Designing a minibinder for a bacterial reverse transcriptase

The target is a bacterial reverse transcriptase, possibly a single domain of it: MQFDFLGYTFRPRISRNRRGKFFENFTPAISNKAAKAIRQKVRSWNWQLRPGDTLEDLALECNPIIRGWINYYGRFNPSAMSGILHHINWRLVRWATCKYKKLRGRQQKATRWLSQIAERQPHIFVHWRVLSKNG

The starting minibinder is: MEFKILSEERIKKLSPIFYELMKILMKLLFKTDDEEENSALWQIADALDEFFERYVDTDDPEASKLGDEIGERRFEIMEAVYEELSEEEE

This is the structural model for those sequences.
């Protein structure tokens, strides 16, 4: 059984308490409709058309919005946000393939480039530390 | 252009095919080494996102429920592809 309320989907989920014990509960998680709205918003940023911006420029503009999404939709089940947060990273990789000559058209190389930055400077984007905690 | 909303039966048949299509598309994107190929695959990815989003935003309760199921598997696909990219260490 499941239902949506205020951008959440409530359904039975296997959860883990802080002692590592598994249990089943109705934990609110981001709904697919809300996730769709987020993907549309990220796509509307058109980062691939902004090769003149730095990574820090994009982060400064977008971090408050991403933080709001994480605080609201990830409050009870942050692991349900993983797909959206990886989607944001995929769009950042696309931006990198458009910005840097050495990365142009090279998705794998750009992915590694971005991953290395996220590891060295996890503070640039607010969601990068959220993803590392889910790993 | 108007697209017909897919029936529940058709969505059930398409769901596993959609999963495999998204998986293949993301692997193709990952392996690109050419600007034109990368750009074209991204256009396909955006078009597929827009197609999928059409079913999540329907007022039909049956189609909306199946659209939610497809959306949930999309998260699984994204995570699986990302983990696979991370495991290609040599």
């Amino acid at each position: 059984m499941q239902f949506d309320f205020l951008g959440y989907t409530f359904r039975p989920r296997i959860s883990r308490n802080r002692r590592g014990k598994f249990f089943e509960n109705f934990t609110p998680a981001i709904s697919n409709k809300a996730a769709k709205a987020i993907r549309q918003k990220v796509r509307s940023w058109n980062w691939q058309l902004r090769p003149g911006d730095t990574l820090e420029d994009l982060a400064l503009e977008c971090n408050p919005i991403i933080r709001g999404w994480i605080n609201y939709y990830g409050r009870f089940n942050p692991s349900a946000m993983s797909g959206i947060l990886h989607h944001i990273n995929w769009r950042l990789v696309r931006w990198a393939t458009c910005k840097y000559k050495k990365l142009r058209g090279r998705q794998q190389k750009a992915t590694r480039w971005l991953s290395q930055i996220a590891e060295r400077q996890p503070h640039i984007f607010v969601h990068w530390r959220v993803l590392s905690k889910n790993g | 252009m108007e697209f017909k909303i897919l029936s529940e039966e058709r969505i059930k048949k398409l769901s596993p095919i959609f999963y495999e299509l998204m998986k293949i598309l993301m692997k193709l994107l990952f392996k690109t080494d050419d600007e034109e190929e990368n750009s074209a695959l991204w256009q396909i990815a955006d078009a597929l996102d827009e197609f999928f989003e059409r079913y999540v935003d329907t007022d039909d309760p049956e189609a909306s429920k199946l659209g939610d199921e497809i959306g949930e598997r999309r998260f699984e696909i994204m995570e699986a592809v990302y983990e696979e990219l991370s495991e290609e260490e040599e």

All structures and binding effects here are model predictions, and experiments might show something different.

W42Q/E72W is predicted to impair binding severely. In the starting binder, W42 lies against the target's W90, R94 and Q107 and hydrogen bonds to Q107, while E72 forms a salt bridge with target R11. The mutant cannot be placed reliably. Losing the broad aromatic face, the charge pair or both could explain this.

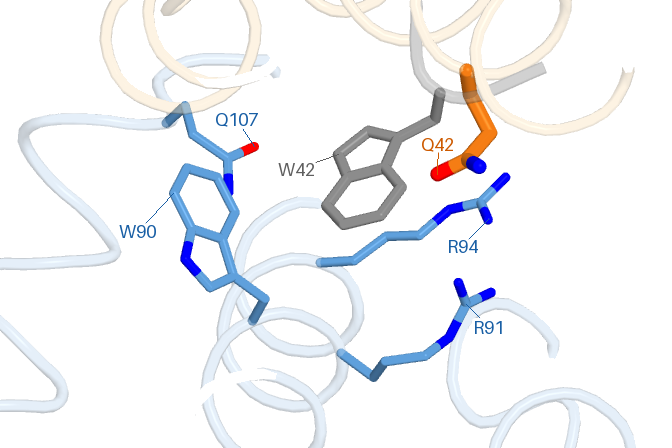
W42Q overlaid on the earlier pose, with the old side chain gray, the new one orange and target W90, R91, R94 and Q107 blue. Throughout, dashed lines are the polar contacts of just the one model drawn; the text follows the consensus of the predictions, so the two can differ.

M26V/G71M is more likely to bind, by the model, and becomes the current lead. V26 gives up a marginal contact with target W90, while M71, in the third helix, reaches target R39 where glycine made no steady contact. Methionine may help by covering the arginine's hydrocarbon stem, though other contacts shift too. Binder F30 gains target W90 but loses a backbone hydrogen bond to Q108, and binder R74 gains a hydrogen bond to target H87.

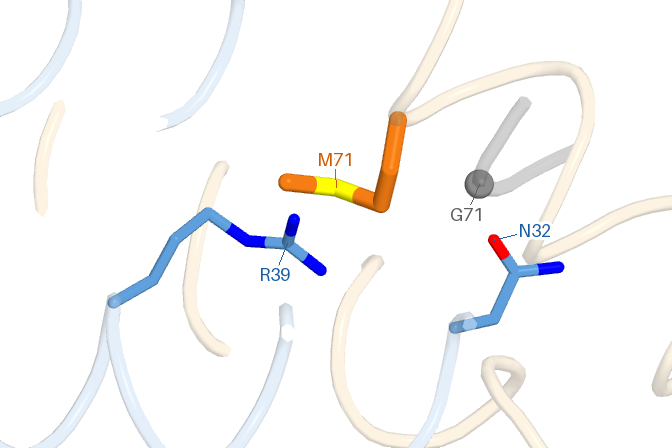
G71M with target N32 and R39.

F30Y/E53K brings a large predicted loss. Binder F30 rests against target W90, Q107 and Q108. Binder E53, in the second helix, contacts target K36 and forms salt bridges with R39 and R43. The mutant has no dependable bound arrangement, plausibly because this basic cluster repels lysine.

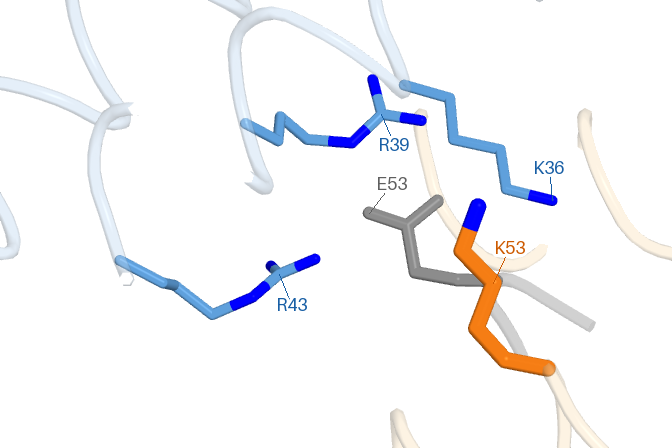
E53K overlaid on the earlier pose, with target K36, R39 and R43.

F30M/Q43H is predicted to be tolerated, with no clear advantage, so the current lead stays. M30 keeps target Q107 and Q108 but loses W90, and binder residue 43 only grazes target R94 in either form. Binder V56 and M71 also lose packing, so the contacts do not readily explain the even outcome.

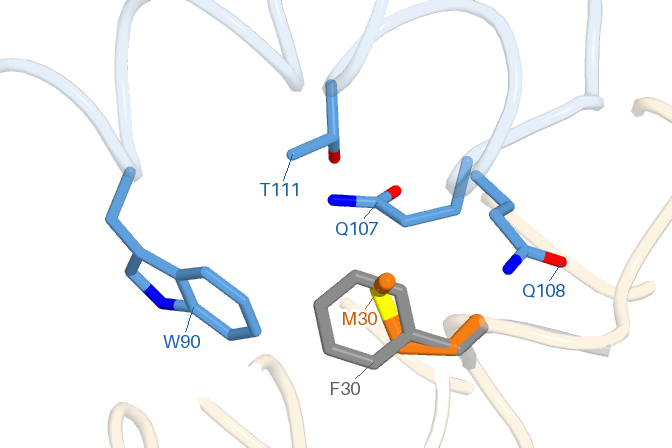
F30M with target W90, Q107, Q108 and T111.

D34H/V56D is predicted to be very damaging. The binder's loop residue D34 only brushes target G105, whereas V56 sits against target N32 and K36. No reliable complex emerges. Even near a lysine, an aspartate may be costly to strip of water where valine packed, though H34 could also contribute.

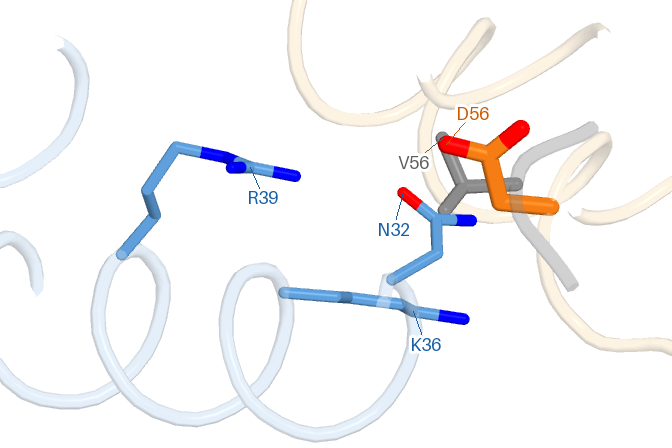
V56D with target N32, K36 and R39.

S39R/M78H is predicted to improve binding, and both mutations join the current lead. Binder residue 39 has no steady target contact before or after, and H78 lies against target W90 as methionine did. A ring may suit the tryptophan surface better, but the contacts leave the gain unexplained.

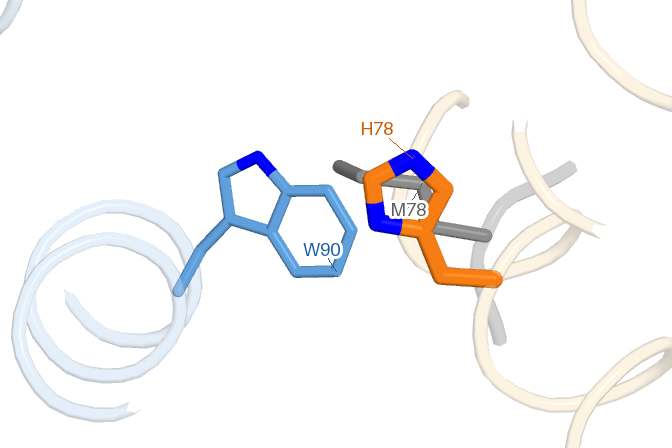
M78H with target W90.

By the model, E53K/D68E is far less likely to bind. It reverses the charge facing target R39 and R43 and lengthens binder D68, which hydrogen bonds to target N32. The model finds no convincing placement, and the recurrence of E53K makes charge reversal the likelier cause.

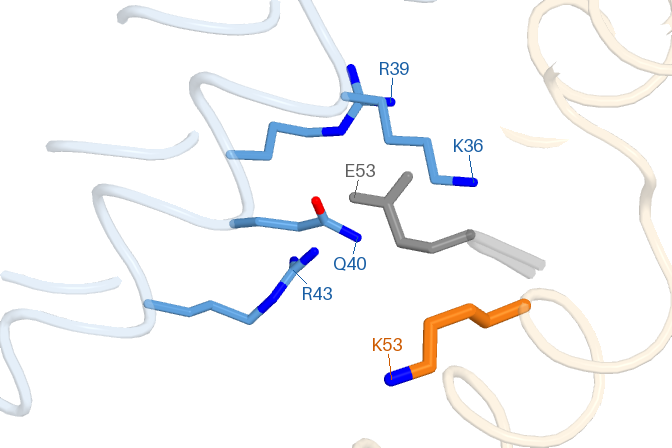
E53K overlaid on the earlier pose, with target K36, R39, Q40 and R43.

M71I/Y82E gives a predicted loss. I71 still meets target R39, but E82 keeps only target T111, where tyrosine covered both Q108 and T111. The missing aromatic surface may matter, as may the replacement of flexible methionine with a branched side chain.

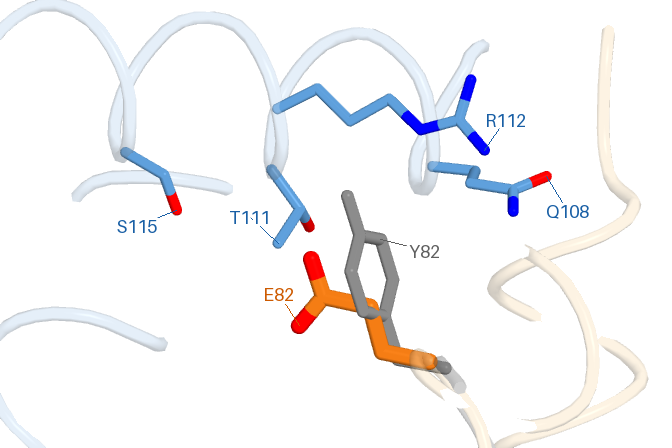
Y82E with target Q108, T111, R112 and S115.

F30Y/M71Y is predicted to impair binding. Y30 retains target W90 and Q107 but loses Q108 and T111, while Y71 stays against target R39. The added hydroxyl at binder position 30 may fit poorly. New polar contacts elsewhere, with target R11, N32 and K33, apparently do not compensate.

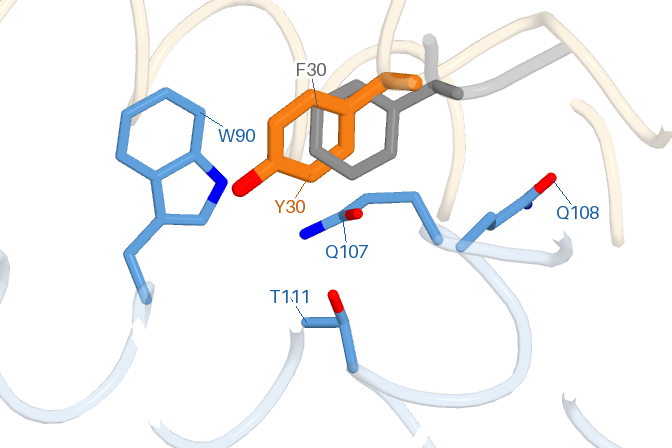
F30Y with target W90, Q107, Q108 and T111.

A large predicted loss follows from L29D/E53W. Binder L29 normally nestles against target W90 and Q107, and binder E53 pairs with target R39 and R43. The mutant has no trustworthy placement. Putting a charge against tryptophan and removing one from beside the arginines could each be responsible.

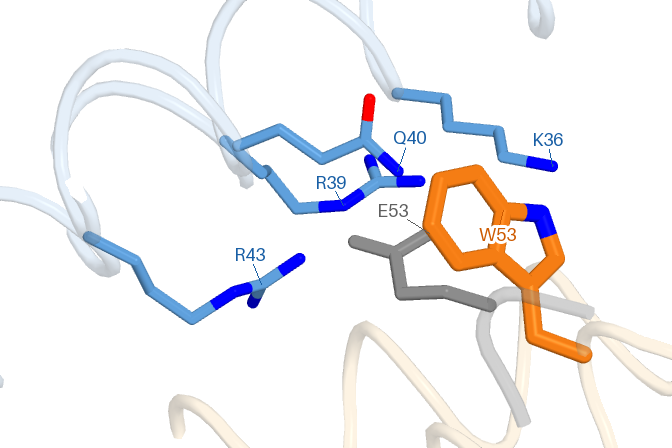
E53W overlaid on the earlier pose, with target K36, R39, Q40 and R43.

T32S/F75D is less likely to bind, by the model. S32 turns glancing loop contacts into a backbone hydrogen bond with target Q107, and D75 forms a salt bridge with target R39. However, the phenylalanine's packing across target G83, H86, H87 and W90 disappears, which probably outweighs both new bonds.

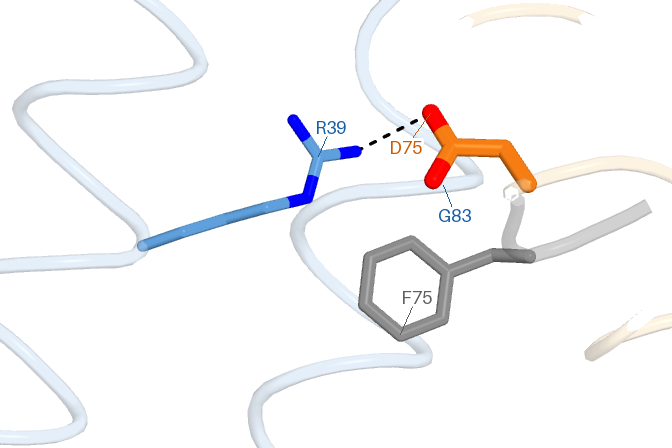
F75D with target R39 and G83, the old binder overlaid on the new pose.

E35Q/E53Q is predicted to be highly damaging. Binder E35 lies along target R104, and binder E53 among target K36, R39 and R43. Glutamine keeps roughly the shape of glutamate without its charge, yet the mutant cannot be positioned with confidence. This suggests that negative charge itself matters at one or both sites.

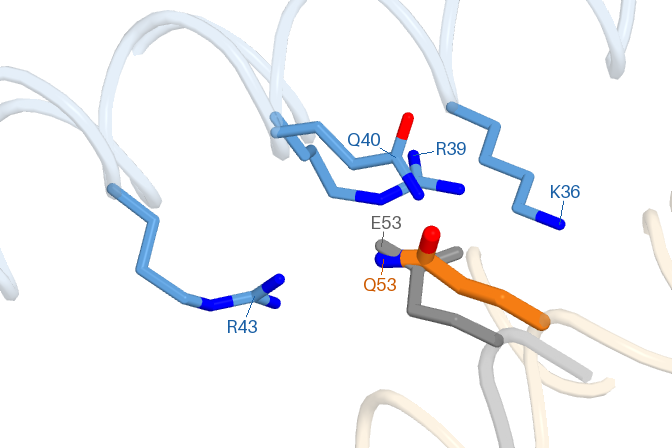
E53Q with target K36, R39, Q40 and R43.

L29M/E53K is predicted to impair binding greatly. Methionine preserves the hydrophobic character of the binder residue facing target W90 and Q107, whereas lysine cannot replace the salt bridges to target R39 and R43. No reliable complex results, and E53K is again the stronger suspect.

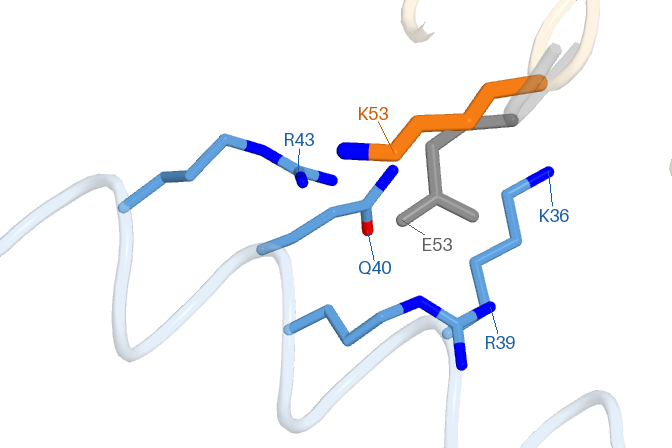
E53K overlaid on the earlier pose, with target K36, R39, Q40 and R43.

For M71T/S86T, the result is a predicted loss. T71 hardly reaches target R39, and T86 loses serine's faint contact with target Q108. Threonine is probably too short to supply the packing that methionine offers at binder position 71.

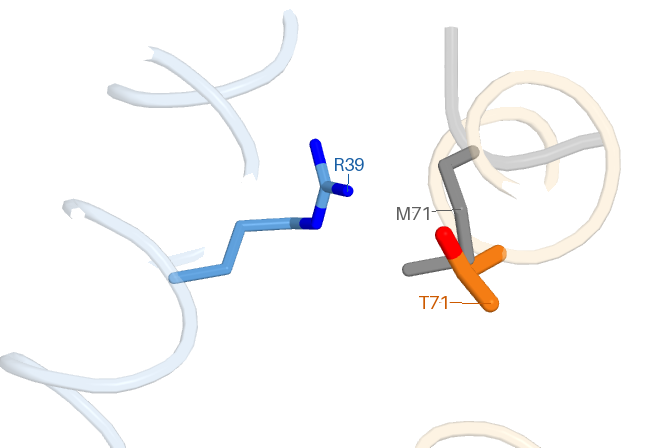
M71T with target R39.

E53R/Y82W is much less likely to bind, by the model. It directs a positive side chain toward target K36, R39 and R43 and enlarges the ring facing target Q108 and T111. The bound arrangement becomes uncertain. Loss of the acid at binder position 53 would fit the earlier results, although W82 is not tested alone.

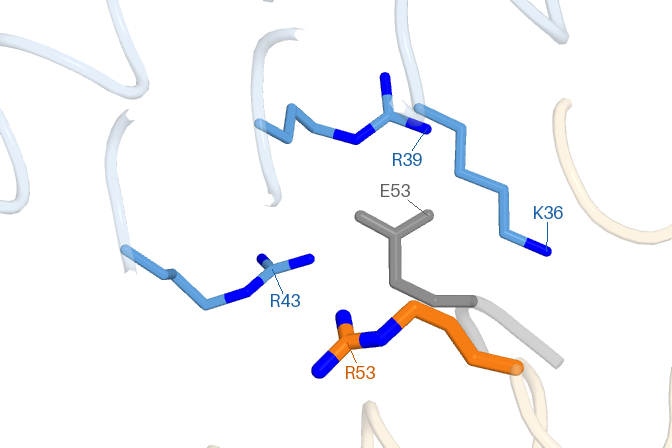
E53R overlaid on the earlier pose, with target K36, R39 and R43.

W42D/F75Q is predicted to be damaging. D42 keeps the hydrogen bond to target Q107 and gains a salt bridge with R94, but no longer covers W90. Q75 contacts target H86 and hydrogen bonds to W90 while losing G83 and H87. Binder L29, F30 and D33 also lose contacts. Added polar bonds again seem a poor exchange for aromatic surface.

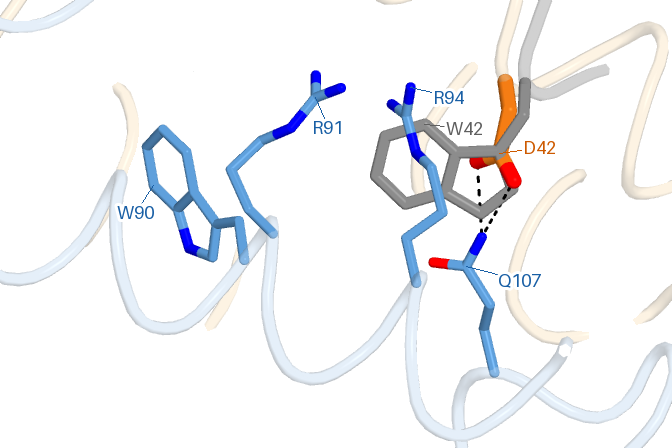
W42D with target W90, R91, R94 and Q107.

F75Y/S86E yields a predicted gain and becomes the current lead. Y75 retains only target H86 of the phenylalanine's partners. E86, however, replaces a faint contact with a hydrogen bond to target Q108 and a salt bridge to R112. The longer, acidic side chain is the more plausible source of the gain, though the two mutations are not separated.

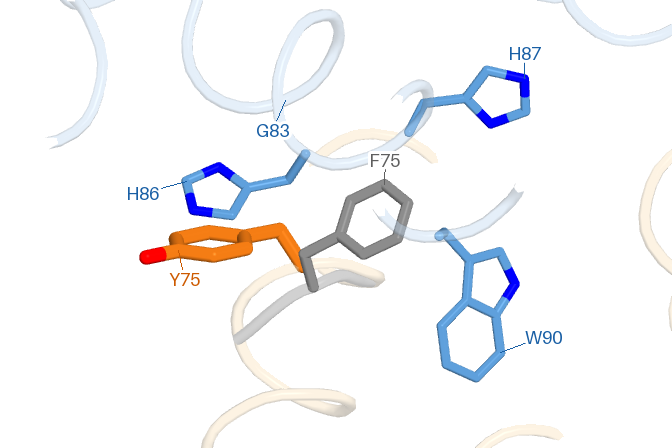
F75Y with target G83, H86, H87 and W90.

The best design carries M26V/S39R/G71M/F75Y/M78H/S86E. Its interface is confidently modelled, and it is predicted to be far more likely to bind than the starting design. Its sequence is: MEFKILSEERIKKLSPIFYELMKILVKLLFKTDDEEENRALWQIADALDEFFERYVDTDDPEASKLGDEIMERRYEIHEAVYEELEEEEE

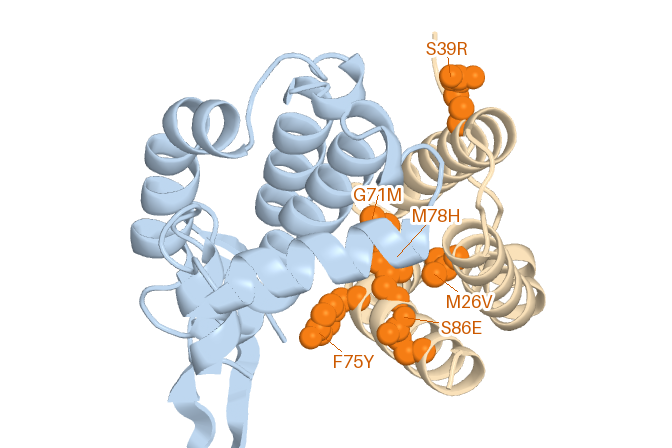
The final complex, with the target pale blue, the binder pale orange and side chains that differ from the start as orange spheres.

The predictions favor a binder that covers the target's W90 region with hydrophobic and aromatic side chains and meets the surrounding basic residues with acids. Binder L29, F30, W42 and H78 provide that cover, with methionine tolerated at 30. Beside them, the favored binder residues are methionine at 71 against target R39, an aromatic ring at 75 against target H86, and tyrosine at 82 against target Q108 and T111. The binder's loop at 32 to 34 hydrogen bonds to the backbone of target G105.

Among the acids, the case is strongest for binder E53, facing target R39 and R43: every mutant that replaces it suffers a large predicted loss, though each carries a second mutation. Binder E86 adds a charge pair with target R112, and binder D46, never mutated, pairs with target R91 and R94. The predictions argue against neutral or positive residues at 53, and against trading the packing side chains at 29, 42, 56, 75 or 82 for acids or amides, even when a new salt bridge forms.